# A minibinder against arsenite methyltransferase

The starting design is a 65-residue minibinder that meets its target, arsenite methyltransferase, with its second and third helices.

Starting design: DEQLLRMSLDGLSDEDQEIVVFFRPLVAHVRKAEASGGKVSDKILSALPRYAAMARERVLGIPSQ

Target (possibly one domain of the protein): MEHPQRFQHAGHSTQSLLDAKTVLKTIGLKAGDVFLDAGSGSGYLSLAASEIVGEKGKVYAVDIDEPSIDILKKEISDRKIKNIESIVADMTDKTPLATHSIDICLMANVLHGFVENQETTGVMIEITRVLKFGGTLAIVEFKKTRDIPGPPLNVKLSPQQVAAVITPYRYRKEQVVEVGPYHYVSLFIKK

In silico complex, binder last:
Amino acid sequence: MEHPQRFQHAGHSTQSLLDAKTVLKTIGLKAGDVFLDAGSGSGYLSLAASEIVGEKGKVYAVDIDEPSIDILKKEISDRKIKNIESIVADMTDKTPLATHSIDICLMANVLHGFVENQETTGVMIEITRVLKFGGTLAIVEFKKTRDIPGPPLNVKLSPQQVAAVITPYRYRKEQVVEVGPYHYVSLFIKK
Amino acid sequence: DEQLLRMSLDGLSDEDQEIVVFFRPLVAHVRKAEASGGKVSDKILSALPRYAAMARERVLGIPSQ
Repeated sequence: MEHPQRFQHAGHSTQSLLDAKTVLKTIGLKAGDVFLDAGSGSGYLSLAASEIVGEKGKVYAVDIDEPSIDILKKEISDRKIKNIESIVADMTDKTPLATHSIDICLMANVLHGFVENQETTGVMIEITRVLKFGGTLAIVEFKKTRDIPGPPLNVKLSPQQVAAVITPYRYRKEQVVEVGPYHYVSLFIKK
Repeated sequence: DEQLLRMSLDGLSDEDQEIVVFFRPLVAHVRKAEASGGKVSDKILSALPRYAAMARERVLGIPSQ
């Protein structure tokens, strides 16, 4: 395994394969929500989420990759968007986000990398810390099948594997919804 | 710290239950790595004493210092 045995935690590689509006409607994002895009990349889902949560809501776009966040910051500035805060941070450790402040957290196409890198303990503690009691954690991942885009089959996660990572942190599994030809969304409510 | 690992969470506030729920998987992570000869990241090594101190103070009434 070369130096990049860590998987990149960015959503930009999936934007041609995944319709943002469909994902965000599926997870129940609505006006006024405080939304966390955990592993935002250059902000494909964050930019779409900003339109939905509106001026009374808030988007936090968090990614460890500074160049990706710089791209997002430029887009925010160019469009004069007021409700996205972009943050360079490692979600496997404590971030600047406030405890119990987030209504909906999305991890789109990033959990498989955390699992592969053995980073789930850190990321789950941090996500759970910032998410409100009763808040929603949404996981978007590639279907665990051959001959479709995404990571290798042995790195892809089934909905059952996703649930096994998440439910030990006091979550109730809600539903699994297919989105487009290659993905599913697993929804969890923080107890 | 063994009490924190096996005690019932009944009667604790949601916030105190959450601290114990964070503490337990940190201990499990370290124990698994030690048992297999694996390495534990600096992030886990720094988080464990922090949540241990929080759990001792809030749940067992033992001041952290």

Binder helix 2 runs from the target's Phe133, His100 and Lys190, past Tyr169, to a target helix bearing Thr121, Ile125, Thr128 and Arg129. Binder helix 3 also meets that helix and reaches a target loop around Asp90.

All structures and outcomes here are computed, not measured, and real binding may differ. Each mutant is made from the running best, initially the starting design, and compared with it.

## Against the target helix

What does L26A do to the binder leucine that rests on the target's Thr121 and Ile125?

Prediction: The mutant is a much poorer predicted binder, with no reliable placement on the target. Alanine's lone methyl probably cannot cover the surface that leucine buries.

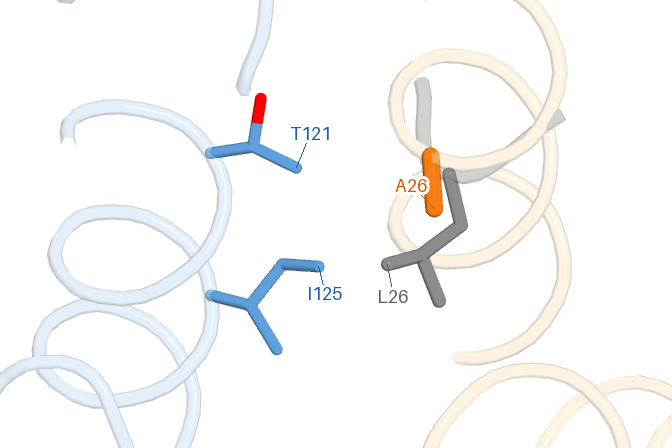
L26A laid onto the earlier design's pose by target Thr121 and Ile125, with the old side chain gray, the new one orange and target residues blue. Here and below, any dashes link polar atoms that lie close in one sampled model; the text follows the consensus of the predictions, so the two can differ.

Binder Phe22 lies against the target's Ile125, Thr128 and Arg129. What happens with F22Y?

Prediction: It makes a far poorer predicted binder, whose position is uncertain. Tyrosine adds only a hydroxyl, but that lengthens the side chain and may push a polar group into a space with no suitable partner.

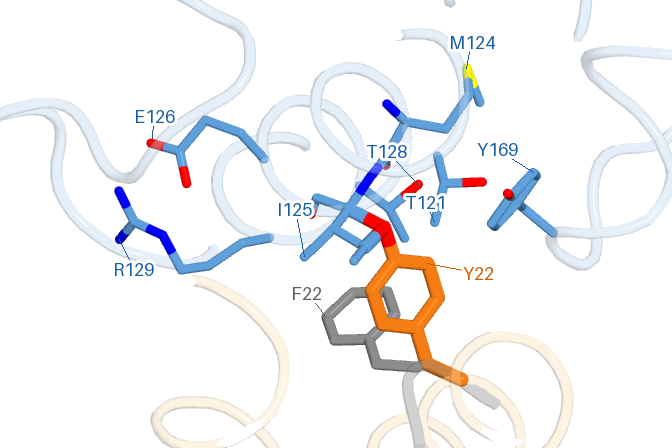
F22Y amid target residues including Ile125, Thr128 and Arg129.

How does F22R fare, with arginine replacing the ring that meets those same target residues?

Prediction: This is also a much poorer predicted binder, lacking a trustworthy pose. A long, positively charged side chain probably sits badly between the target's nonpolar Ile125 and its like-charged Arg129.

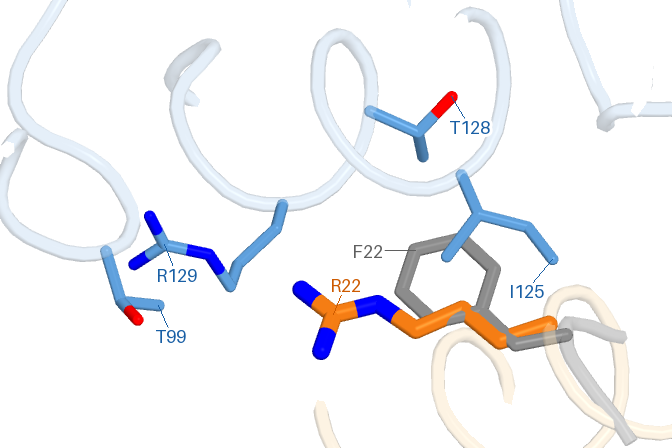
F22R near target Ile125, Thr128 and Arg129.

## Around Phe133 and Lys190

Binder Glu18 hydrogen-bonds to the target's His100, touches Phe133 and forms a salt bridge with Lys190. What follows from E18N?

Prediction: A far poorer predicted binder results, with no dependable pose. Asparagine is shorter and neutral, so it cannot form the salt bridge and may not reach the histidine.

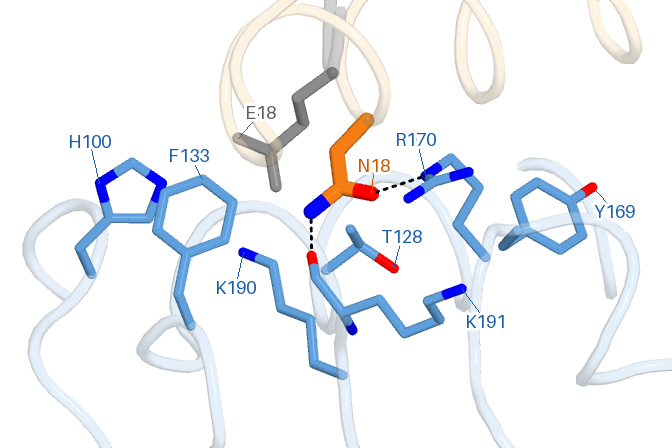
E18N near target His100, Phe133 and Lys190.

What about E15L, at a binder glutamate that leans on the target's Phe133?

Prediction: The mutant is a much poorer predicted binder, and its placement is unresolved. Leucine would seem a natural neighbor for an aromatic ring, so the contact alone does not explain this. The position may be exposed enough to prefer a polar side chain.

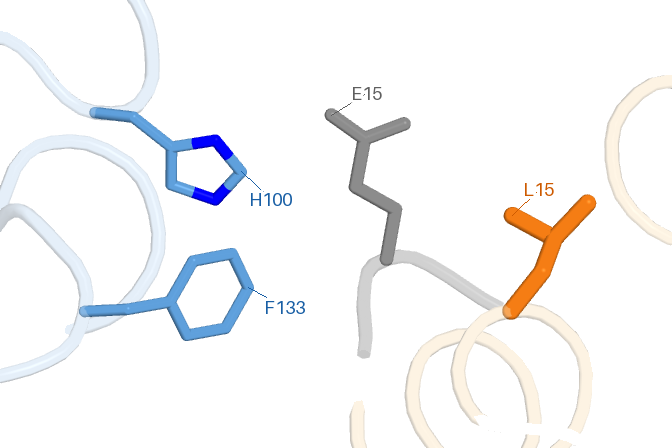
E15L laid onto the earlier design's pose by target His100 and Phe133.

How does E18Y change things, putting tyrosine where the binder's glutamate meets target His100, Phe133 and Lys190?

Prediction: It gives a far poorer predicted binder that finds no settled position. Tyrosine can hydrogen-bond, but its hydroxyl is probably no substitute for a negative charge beside the lysine.

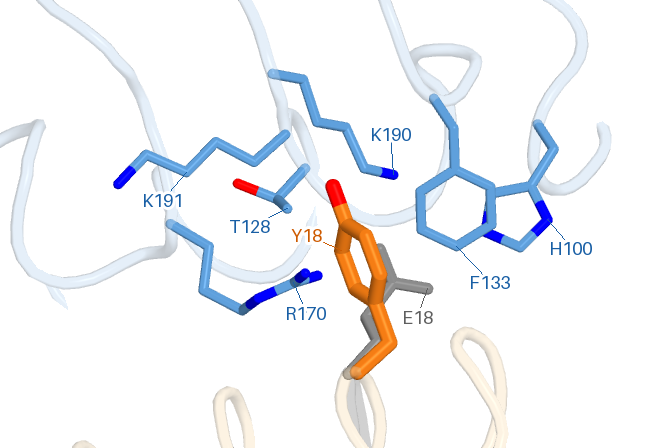
E18Y laid onto the earlier design's pose near target His100, Phe133 and Lys190.

## The Asp90 loop

On helix 3, binder Lys43 forms a salt bridge with the target's Asp90, hydrogen-bonds to Thr92 and touches Thr92 and Asp93. What does K43V do?

Prediction: Valine makes this a much poorer predicted binder, with no reliable pose. The acidic loop probably favors lysine's reach and positive charge, and valine offers neither.

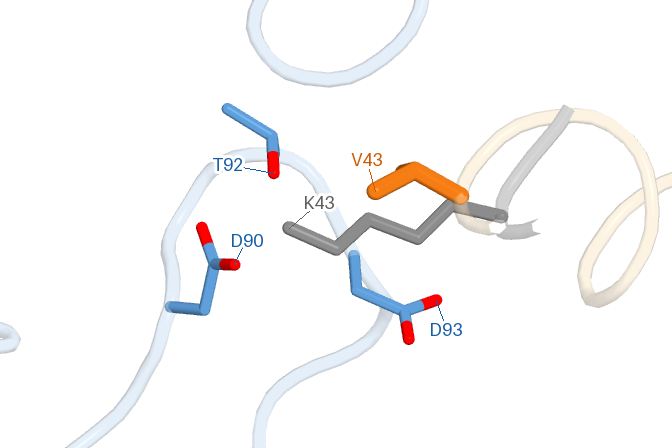
K43V laid onto the earlier design's pose by target Asp90, Thr92 and Asp93.

## From Lys190 to Thr121

What happens when E18W puts tryptophan in place of the binder's link to target His100, Phe133 and Lys190?

Prediction: The result is a far poorer predicted binder whose placement is in doubt. Any extra surface the large ring could bury apparently fails to make up for the lost charge pairing.

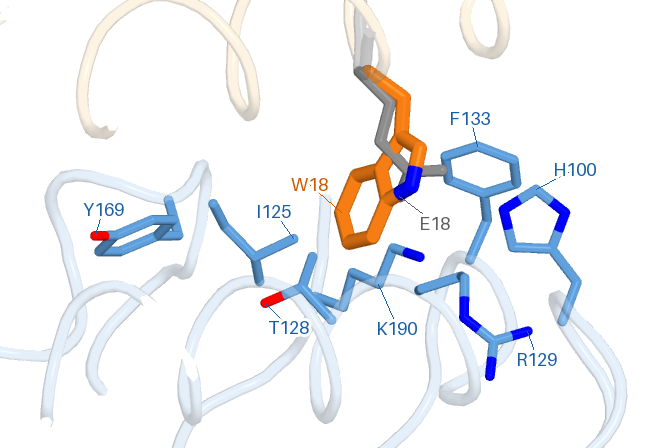
E18W laid onto the earlier design's pose near target His100, Phe133 and Lys190.

How does F22T compare, with threonine replacing the binder's ring against target Ile125, Thr128 and Arg129?

Prediction: It is about as good a predicted binder as the running best, and is not carried forward. Thr22 touches only Ile125. Elsewhere, binder Glu18 gains contact with target Thr128, while binder Val21 loses target Tyr169. Taken with the tyrosine and arginine mutants, this suggests that the site needs no ring and accepts a small side chain more readily than a longer, polar-tipped one.

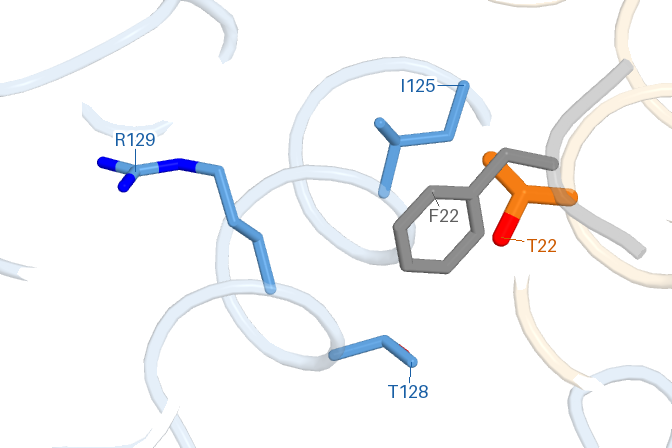
F22T beside target Ile125, Thr128 and Arg129.

What is the effect of E18P, at the helix 2 glutamate that engages target His100, Phe133 and Lys190?

Prediction: Proline yields a much poorer predicted binder, without a credible pose. It removes the charge and may also distort the helix, since its backbone nitrogen cannot donate a hydrogen bond.

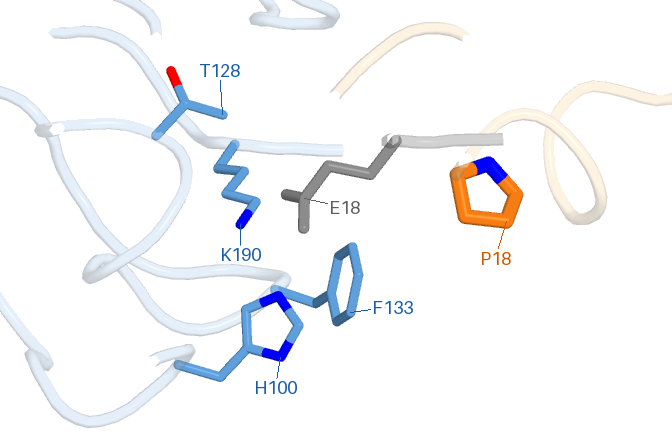
E18P laid onto the earlier design's pose near target His100, Phe133 and Lys190.

And E18Q, which turns the acid facing those same target residues into an amide?

Prediction: It too is a far poorer predicted binder of uncertain placement. Glutamine keeps nearly the same size and shape and can still hydrogen-bond, so this is the clearest sign that the negative charge itself matters.

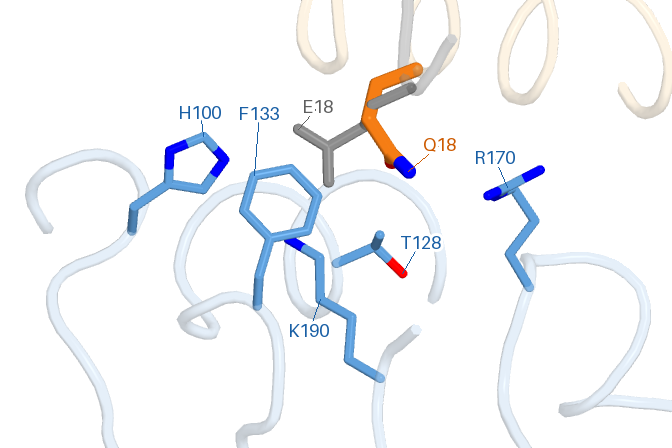
E18Q near target His100, Phe133 and Lys190.

Binder Ile44, on helix 3, touches the target's Thr121. What comes of I44G?

Prediction: The mutant is a much poorer predicted binder and cannot be placed with confidence. Glycine removes the nonpolar contact and tends to loosen helices, and either effect could be responsible.

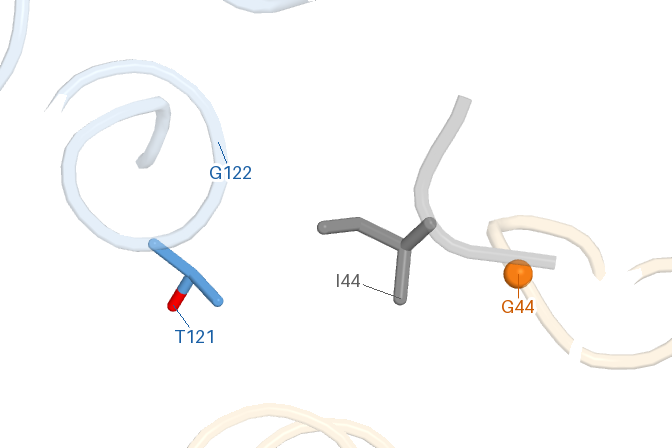
I44G laid onto the earlier design's pose by target Thr121 and Gly122.

## The connecting loop and the helices beside it

Gly38 sits in the binder loop between helices 2 and 3 and has no lasting contact with the target. What does G38A do?

Prediction: This is a better predicted binder and becomes the running best. Ala38 makes no lasting contact either, so the interface offers no direct explanation. Alanine may restrict the loop's motion and help hold the helices in place.

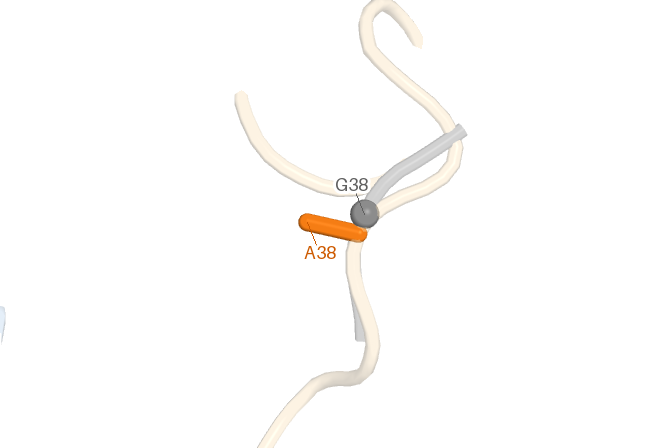
G38A, with no target residue close enough to be drawn.

With Ala38 in place, how does L26A fare at the binder leucine that meets target Thr121 and Ile125?

Prediction: Once again it is a far poorer predicted binder with no dependable pose. The loop mutation apparently does not relieve the need for nonpolar bulk here.

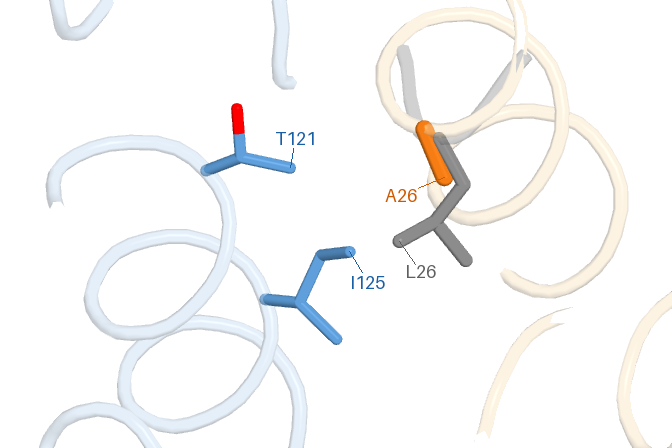
L26A in the Ala38 design, laid onto the earlier pose by target Thr121 and Ile125.

Binder Pro49 lies within helix 3 and makes no consistent contact with the target. What follows from P49E?

Prediction: A better predicted binder emerges, and the running best now carries G38A and P49E. Glu49 has no consistent target contact, and binder Lys43 loses its hydrogen bond to target Thr92, so the contacts do not explain the gain. Replacing proline may allow a more regular helix.

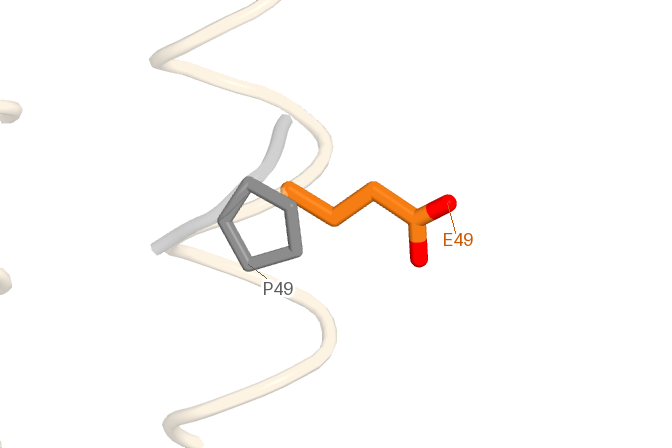
P49E, with no target residue near enough to be shown.

## The rim at Phe133 and Tyr169

What happens with D14E, which lengthens a binder aspartate lying against the target's Phe133?

Prediction: The mutant is neither a clearly better nor a poorer predicted binder, and the running best keeps Asp14. Glu14 still touches Phe133. With the same charge and the same partner, the extra methylene seems to matter little.

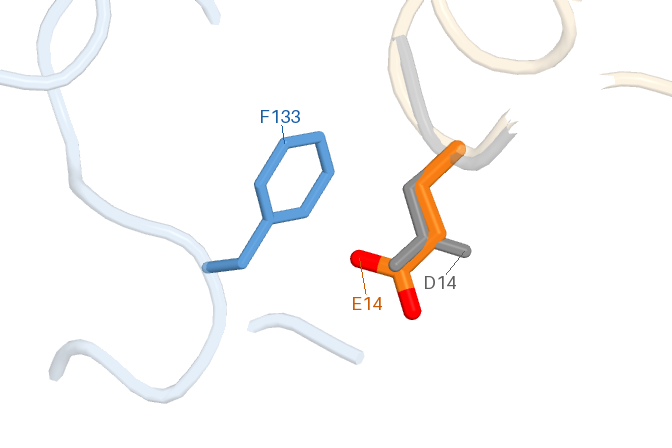
D14E beside target Phe133.

Binder Pro25, within helix 2, rests against the target's Tyr169. How does P25H fare?

Prediction: Histidine makes a far better predicted binder, and P25H joins G38A and P49E in the running best. His25 keeps the Tyr169 contact, also touches target Pro168 and hydrogen-bonds to that residue's backbone. Its ring probably suits this loop by offering both a flat surface and a hydrogen-bond donor. Removing proline may also steady the helix, and this mutant cannot separate the two effects.

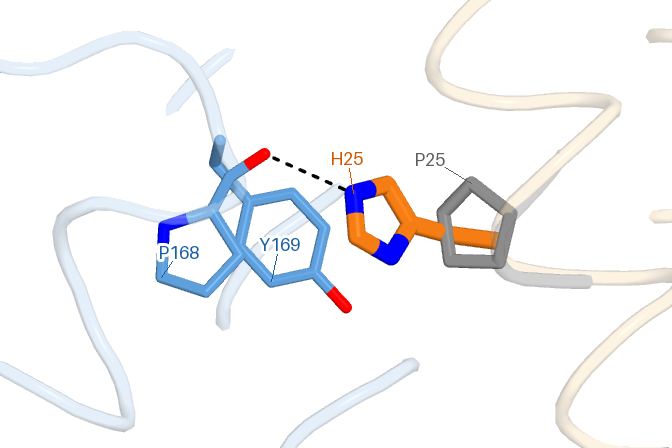
P25H beside target Pro168 and Tyr169.

## Helix 3 at Ile125

What does Y51L do to the binder tyrosine that lies against the target's Ile125?

Prediction: It is a much poorer predicted binder and is not kept. Leu51 makes no lasting target contact, the binder shifts position, and binder Arg50 loses its contact with target Lys94. Leucine is nonpolar but probably too short to bridge the gap that tyrosine spans.

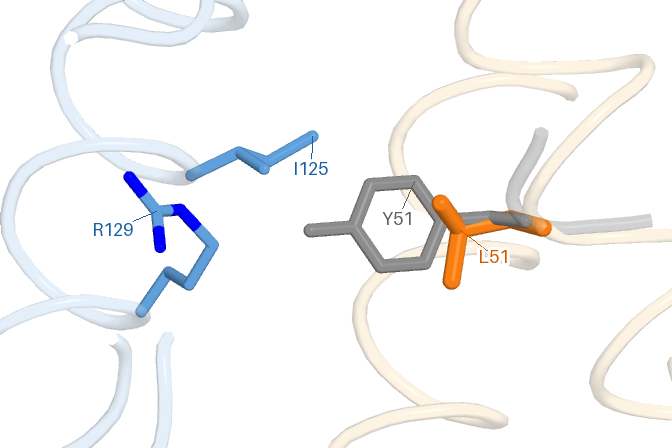
Y51L near target Ile125 and Arg129.

## The interface as a whole

The overall best carries P25H, G38A and P49E. It is a far better predicted binder than the starting design, and its interface is modelled with confidence.

Final design: DEQLLRMSLDGLSDEDQEIVVFFRHLVAHVRKAEASGAKVSDKILSALERYAAMARERVLGIPSQ

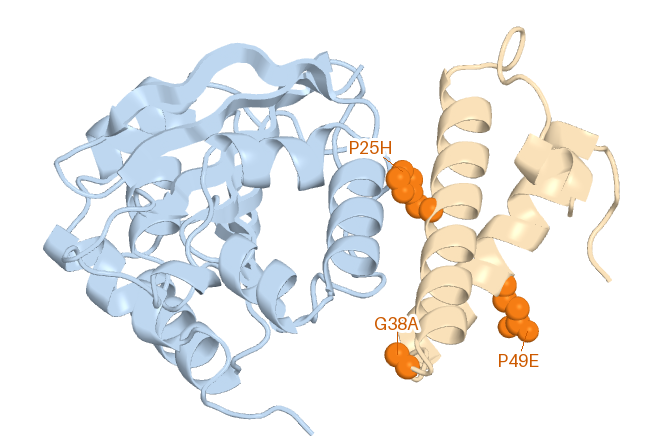
The final complex, with the target pale blue, the binder pale orange and the side chains that differ from the start as orange spheres.

The predictions favor nonpolar cover for the target's Ile125 and Thr121, supplied by binder Leu26, Ile44 and Tyr51. Shrinking any of these is disfavored. Binder position 22 accepts phenylalanine or threonine, but not tyrosine or arginine.

They also favor matched charges on either side: binder Glu18 toward target Lys190 and His100, and binder Lys43 toward target Asp90. Neutral replacements are best avoided, even one as close as glutamine for Glu18. Beside target Phe133, either acid serves at binder position 14, while position 15 prefers glutamate to leucine.

At the target's Pro168 and Tyr169, the predictions favor binder His25, which combines ring contact with a hydrogen bond to the backbone. Away from the target, they favor alanine over glycine at binder position 38 and glutamate over proline at 49, possibly because a steadier scaffold presents the contacting side chains better.